User: The target is a DUF1905 domain-containing protein from Aestuariimicrobium: MDLQFTAEVIEWRGPAPFYYAVVPNDEADLIAEVAQSIIYWGCVPTMATIGHHTYRTAMFPKLGTYRVPIRKNVREDLGIGVGDRIEVSLFLDV

The starting nanobody, numbered sequentially along its chain: DVQLQASGGGSVQAGGSLRLSCVASQNISDDFITGWYRQVPGSQRERVALIVDEFVDYAGSVEGRFTISRDNAKNSIYLQMNNLKPEDSAVYYCRAFTSRDYWGQGTQVTVSS

Backbone model:
Amino acid sequence: MDLQFTAEVIEWRGPAPFYYAVVPNDEADLIAEVAQSIIYWGCVPTMATIGHHTYRTAMFPKLGTYRVPIRKNVREDLGIGVGDRIEVSLFLDV
Amino acid sequence: DVQLQASGGGSVQAGGSLRLSCVASQNISDDFITGWYRQVPGSQRERVALIVDEFVDYAGSVEGRFTISRDNAKNSIYLQMNNLKPEDSAVYYCRAFTSRDYWGQGTQVTVSS
């Protein structure tokens, strides 16, 4: 399954600052429907594409939607900051 | 195939600490998803703490009390569990996922009131 959407970039607390793209509600509902068999592991494996970067990661369910991790090298290369709206493509092997 | 050996479980009073270890038979430094899950009898296995690439995520119930870490030189993943509560009692399983899921055999954690 392939998804493409515009997402807001947020920072979230952890042992270090992490940047995430927040999946919009409509796309989150679709992910929840198709990823049922894998979501009980507490994350949804995905291939993320942002700009010219494609990388393996996993989405984390948070606050009724999903958060897509943005790698440090990707955000630094593309100049992505908190509050930005970015285009994200996801591939889910479901 | 990767084999995972979990250890460090045991019995402890509430408020105590335990450190779990998981040793992999192969290099896991670039493994996609590594971490710890737990299961109480009659329930589904639940996420506790994961390392995905450079990212760390905790279940809300353990955040601030548990710390996951990785030692690439020892092919090991650790879970430091502080301020343990009776509801933390479970079998704890380590996981490594790249293209296939690999699970440790589990280690029992029992926290008494």

Model: Every structure and binding outcome here is a computed prediction, not a measurement.

User: Would the nanobody bind less well with T34V/V56P/F97G?

Model: No, it is predicted to bind better, and this becomes the working design. In CDR1, V34 gains a faint contact with target W41. In CDR2, P56 rests on target F18 as valine does, perhaps stiffening the loop. In CDR3, F97G gives up target P45 and grazes Y40 and W41, which binder I33 now packs against. No single edit can take the credit.

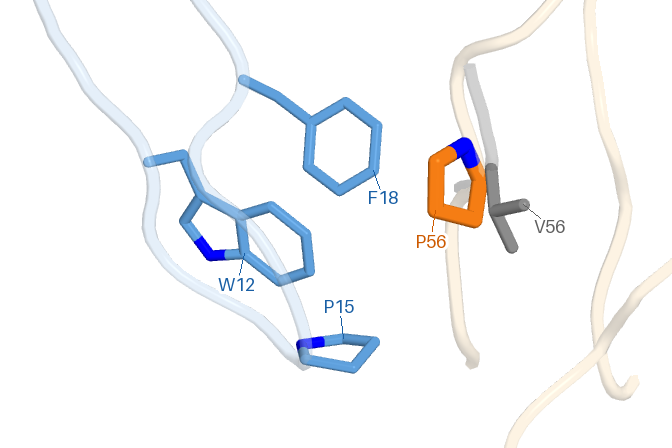
V56P beside target W12, P15 and F18, with the old side chain gray, the new one orange and the target blue. Dashes in these pictures mark polar contacts in a single prediction; some don't hold up in repeat predictions, and the text doesn't count them.

User: Would you expect G35F, in CDR1, to loosen the hold?

Model: Yes, the predicted hold loosens, so G35 stays. Glycine only brushes target W41, whereas phenylalanine presses on both Y40 and W41. Binder I33 and L50 lose W41, suggesting that the ring crowds out existing packing.

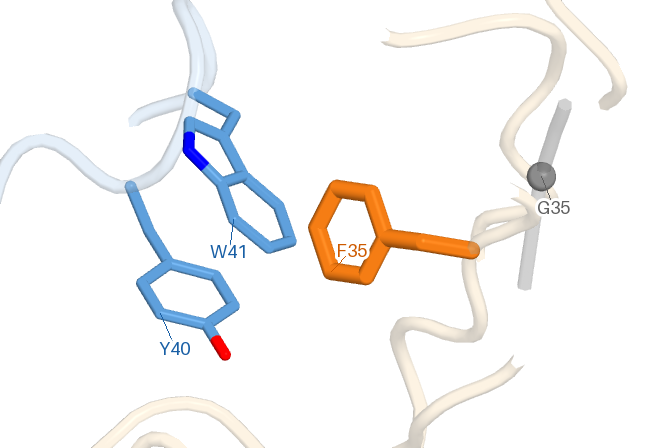
G35F with target Y40 and W41.

User: Does R95K, in CDR3, strengthen binding?

Model: Yes, predicted binding strengthens, and K95 joins the working design. Both side chains lie against target W41, and the slimmer lysine may fit more easily while keeping the positive charge. Elsewhere, binder D53 gains a hydrogen bond to target T57, while binder F32 leaves target T57 and A58.

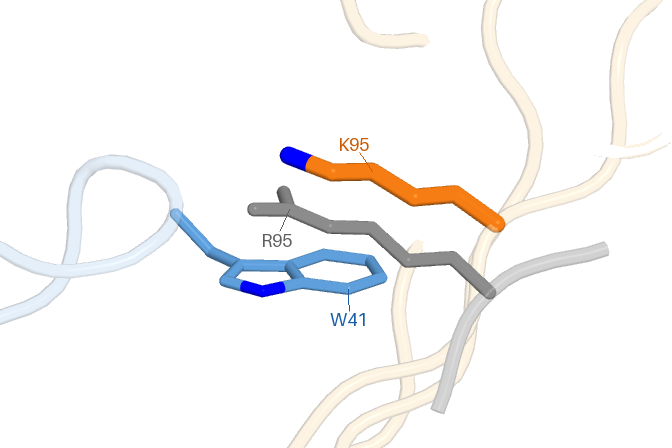
R95K with target W41.

User: With I33P in CDR1, does the nanobody still hold on as well?

Model: No, the predicted hold is weaker, so I33 stays. Proline keeps isoleucine's contacts with target Y40 and W41, but binder Y37, R47 and T98 lose contacts with that pair. Its constrained backbone may unsettle the fit.

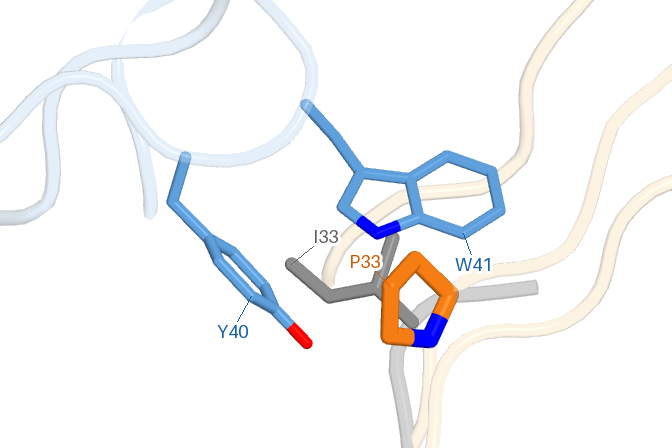
I33P with target Y40 and W41.

User: Would the V52I variant, changed in CDR2, bind less well?

Model: No, it is predicted to bind about as well, and V52 stays. Isoleucine keeps target A58 and F60 and reaches C43, but binder L50 loses C43. The extra carbon seems only to trade one contact for another.

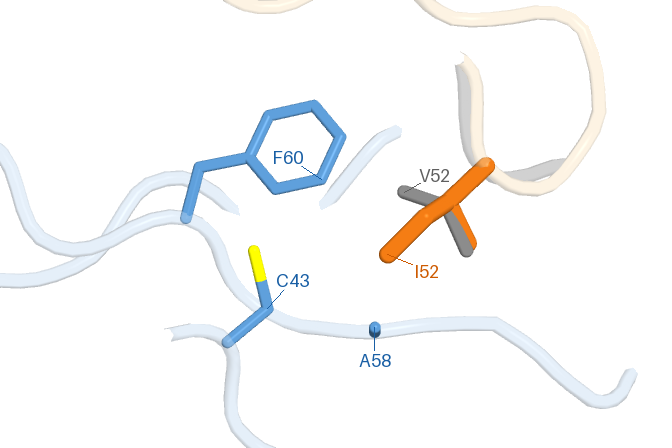
V52I with target C43, A58 and F60.

User: Would you expect F55Y, in CDR2, to loosen the hold?

Model: Yes, it greatly loosens the predicted hold and is dropped. Binder F55 sits among target F18, Y20, F60, P69, I70 and R71. Tyrosine hydrogen-bonds to the backbone of target Y19 and I70 but loses R71, and binder D53 loses target T57. Fitting a hydroxyl into this largely hydrophobic pocket may cost more than those bonds return.

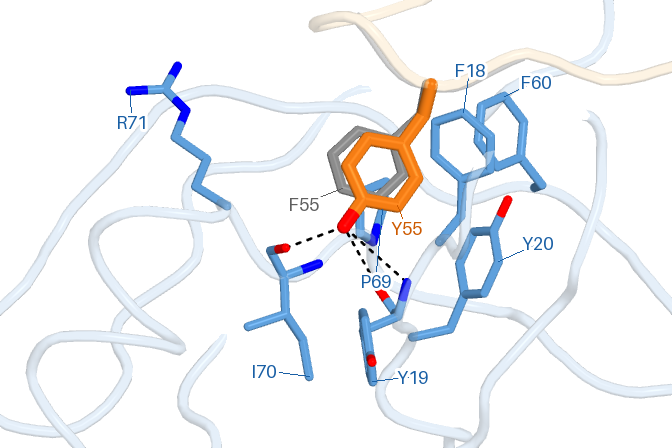
F55Y among target F18, Y19, Y20, F60, P69, I70 and R71.

User: Does F55W strengthen the hold?

Model: No, predicted binding is much weaker, and F55 stays. Tryptophan may be too large for the pocket, but the complex cannot be modelled reliably, so its contacts are uncertain.

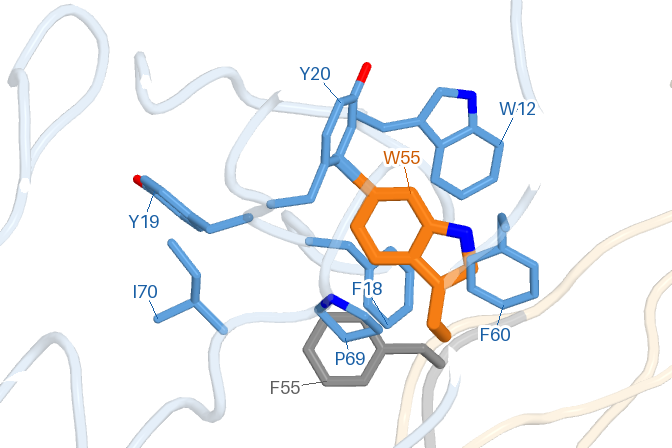
F55W near target F18, Y20, F60 and P69.

User: Does the K95Y variant hold on as well as the working design?

Model: No, its predicted hold is far weaker, so K95 stays. Tyrosine keeps target W41 and adds packing and a hydrogen bond with Y40. However, binder I33 loses target Y40, and binder R47 and L50 lose W41. A flexible, positive chain seems to suit this spot better than a rigid ring.

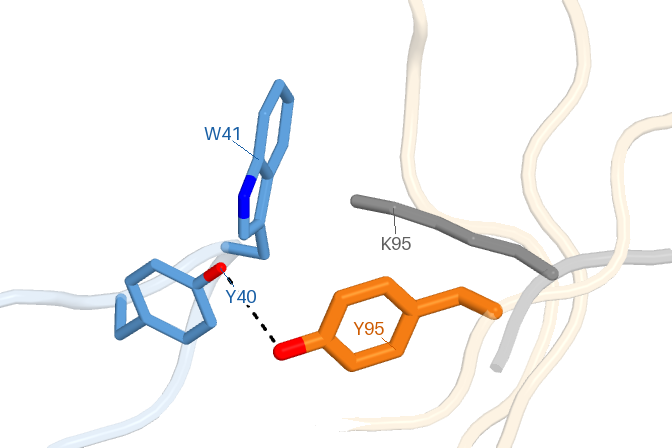
K95Y with target Y40 and W41.

User: Would G35D/A96R/S99R make it bind less well?

Model: Yes, far less well in the prediction, and none of these edits is kept. Binder D35 hydrogen-bonds to target Y40, but the CDR3 arginines lose the light contacts that A96 and S99 make with target W41 and Y40. The nanobody shifts on the target. Three new charges may be too much beside these rings, though their effects cannot be separated.

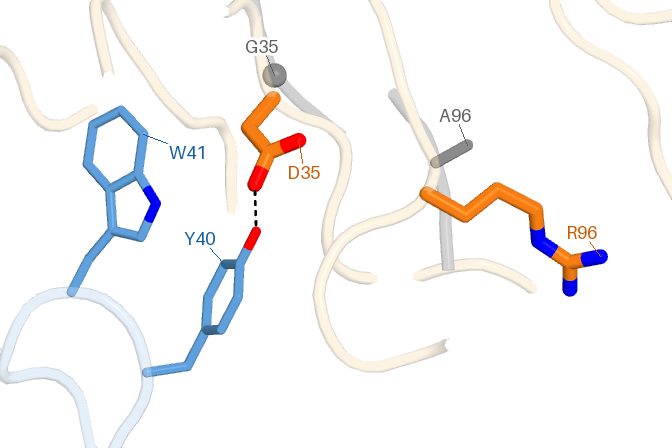
G35D and A96R near target Y40 and W41, with the old binder laid onto the new pose.

User: Would you expect F55Y/A96F/R100L to loosen the hold?

Model: Yes, the predicted hold is much looser, and the set is dropped. In CDR3, L100 leans more fully on target Y40 than arginine does, while F96 still only skims target W41. Binder Y55 repeats its backbone hydrogen bonds, and binder D53 again loses target T57. F55Y alone may account for the decline.

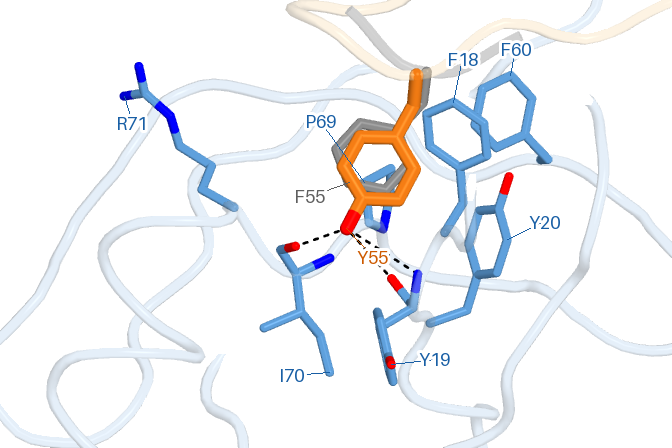
F55Y among target F18, Y19, Y20, F60, P69, I70 and R71.

User: Does T98Y, in CDR3, strengthen binding?

Model: No, predicted binding weakens, so T98 stays. A backbone hydrogen bond to target Y40 gives way to packing and a hydrogen bond with target R56. Binder D53 also loses target T57, so reaching that arginine seems a poor trade.

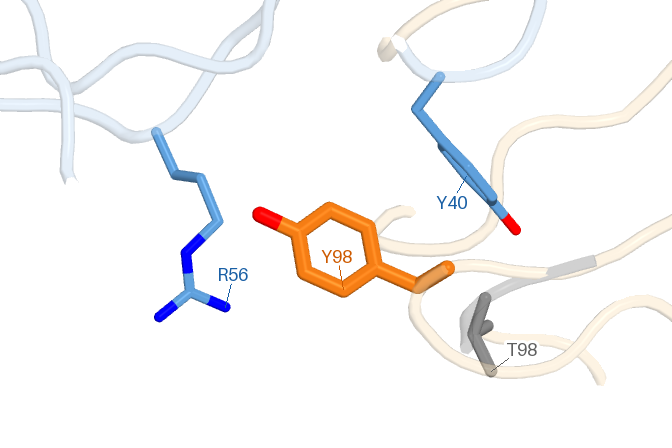
T98Y with target Y40 and R56.

User: Does the F55S/Y58F/D101Q variant still hold on as well?

Model: Yes, about as well by prediction, and the working design is unchanged. Serine keeps only target F60 and P69 from the pocket. In CDR2, F58 retains tyrosine's contacts with target W12 and K62, while in CDR3, Q101 trades target Y40 for W41. Binder E54 gains a salt bridge to target R71 and a hydrogen bond to the K72 backbone. These may compensate, but no edit's effect is isolated.

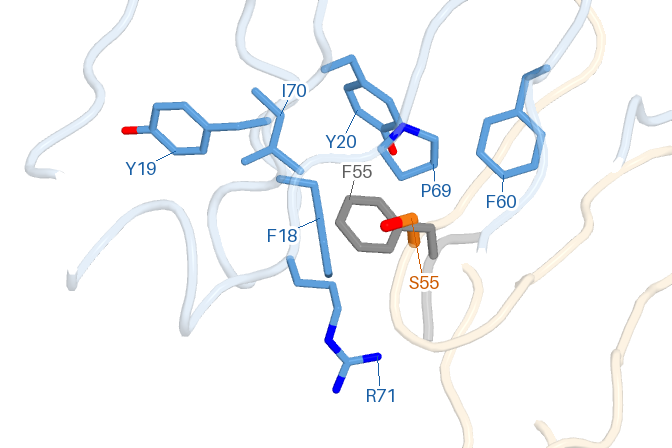
F55S among target F18, Y20, F60, P69, I70 and R71.

User: Would the D101V variant bind less well?

Model: Yes, predicted binding falls sharply, so D101 stays. Aspartate hydrogen-bonds to target Y40, whereas valine simply lies against W41. The previous step's glutamine also loses that bond, so its loss is not a full explanation. This position may prefer a polar side chain.

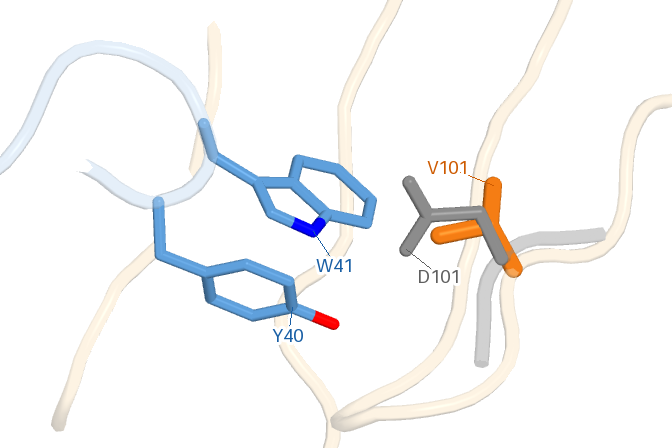
D101V with target Y40 and W41.

User: Would you expect F55M to loosen the hold?

Model: Yes, the modelled hold is far looser, and F55 stays. Methionine keeps target F18, Y20, F60 and P69 but loses I70 and R71. A flexible chain may fill the pocket less well than a flat ring, though serine fills still less and is tolerated alongside its companion edits.

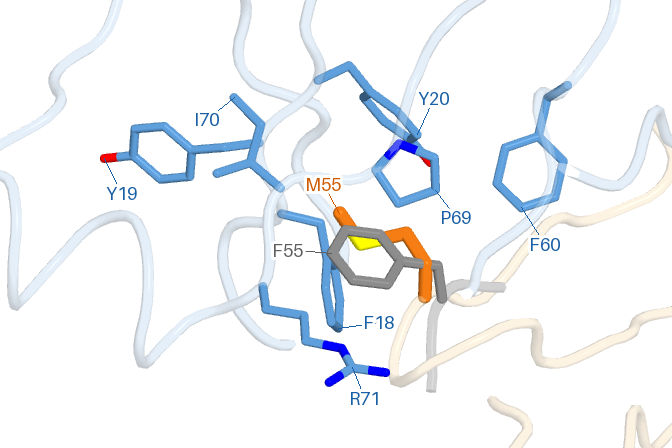
F55M among target F18, Y20, F60, P69, I70 and R71.

User: Does D31L, in CDR1, strengthen the hold?

Model: Yes, it strengthens predicted binding and enters the working design. Neither side chain makes a lasting target contact, so the effect is probably indirect. Neighboring F32 gains packing on target Y40 and R56, and binder D101 gains a hydrogen bond to target W41, although binder T98 loses its bond to target Y40.

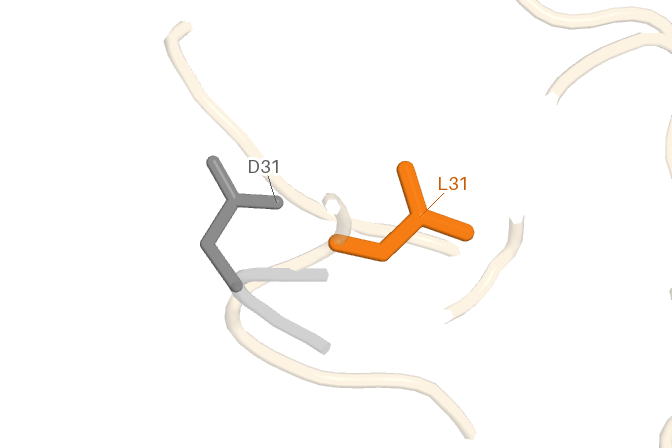
D31L, with no target residue close enough to be drawn.

User: With D30N/F32W/I33P, all in CDR1, does it still hold on as well?

Model: No, it is predicted to hold less well, and the set is dropped. Position 30 stays clear of the target, and P33 keeps target Y40 and W41. W32 loses phenylalanine's packing on target Y40, R56 and T57. That could matter, but I33P is already unfavorable alone.

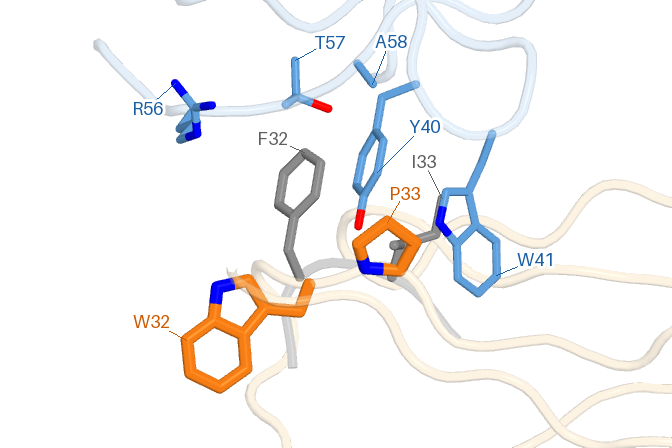
F32W and I33P near target Y40, W41, R56, T57 and A58.

User: Would the I33L variant bind less well?

Model: Yes, predicted binding is weaker, so I33 stays. Leucine still meets target Y40 and W41, but binder F32, Y37 and D53 lose packing on target Y40, W41 and T57, respectively. As with proline, isoleucine's particular shape seems to support the surrounding contacts better.

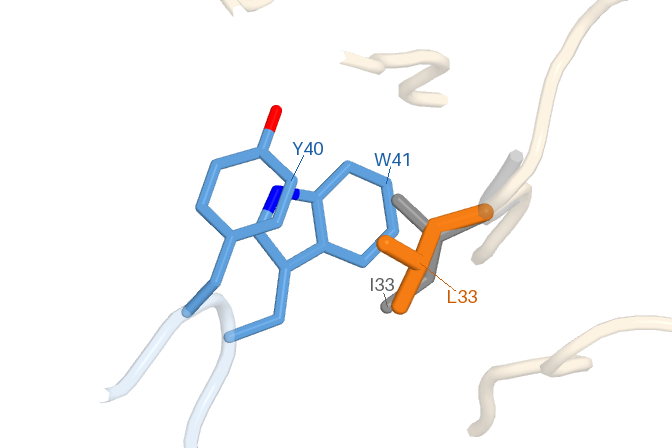
I33L with target Y40 and W41.

User: Which design is best overall, and what does this target want?

Model: The best carries D31L/T34V/V56P/R95K/F97G. It has a confidently modelled interface and is predicted to bind far better than the start: DVQLQASGGGSVQAGGSLRLSCVASQNISDLFIVGWYRQVPGSQRERVALIVDEFPDYAGSVEGRFTISRDNAKNSIYLQMNNLKPEDSAVYYCKAGTSRDYWGQGTQVTVSS

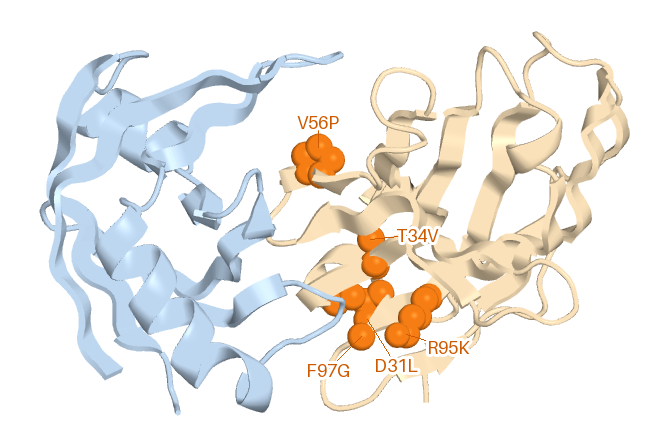
The final complex, with the target pale blue, the binder pale orange and side chains changed from the start as orange spheres.

The predictions favor close packing around target Y40 and W41, supplied by aromatic F32 and Y37, branched I33 and L50, and flexible K95. Binder D101 and R47 add hydrogen bonds there, and G35 appears to leave needed room. Leucine is favored over aspartate at nearby binder position 31.

In CDR2, they favor phenylalanine at 55 for the pocket around target F18, Y20, F60 and P69. The best design flanks it with nonpolar V52 and P56, while acidic D53 and D57 pair with target R71 and K62.

They disfavor rings at binder positions 35, 95 and 98, proline or leucine at 33, valine at 101, and tyrosine, tryptophan or methionine at 55. On this target, a new contact often comes at the expense of existing ones.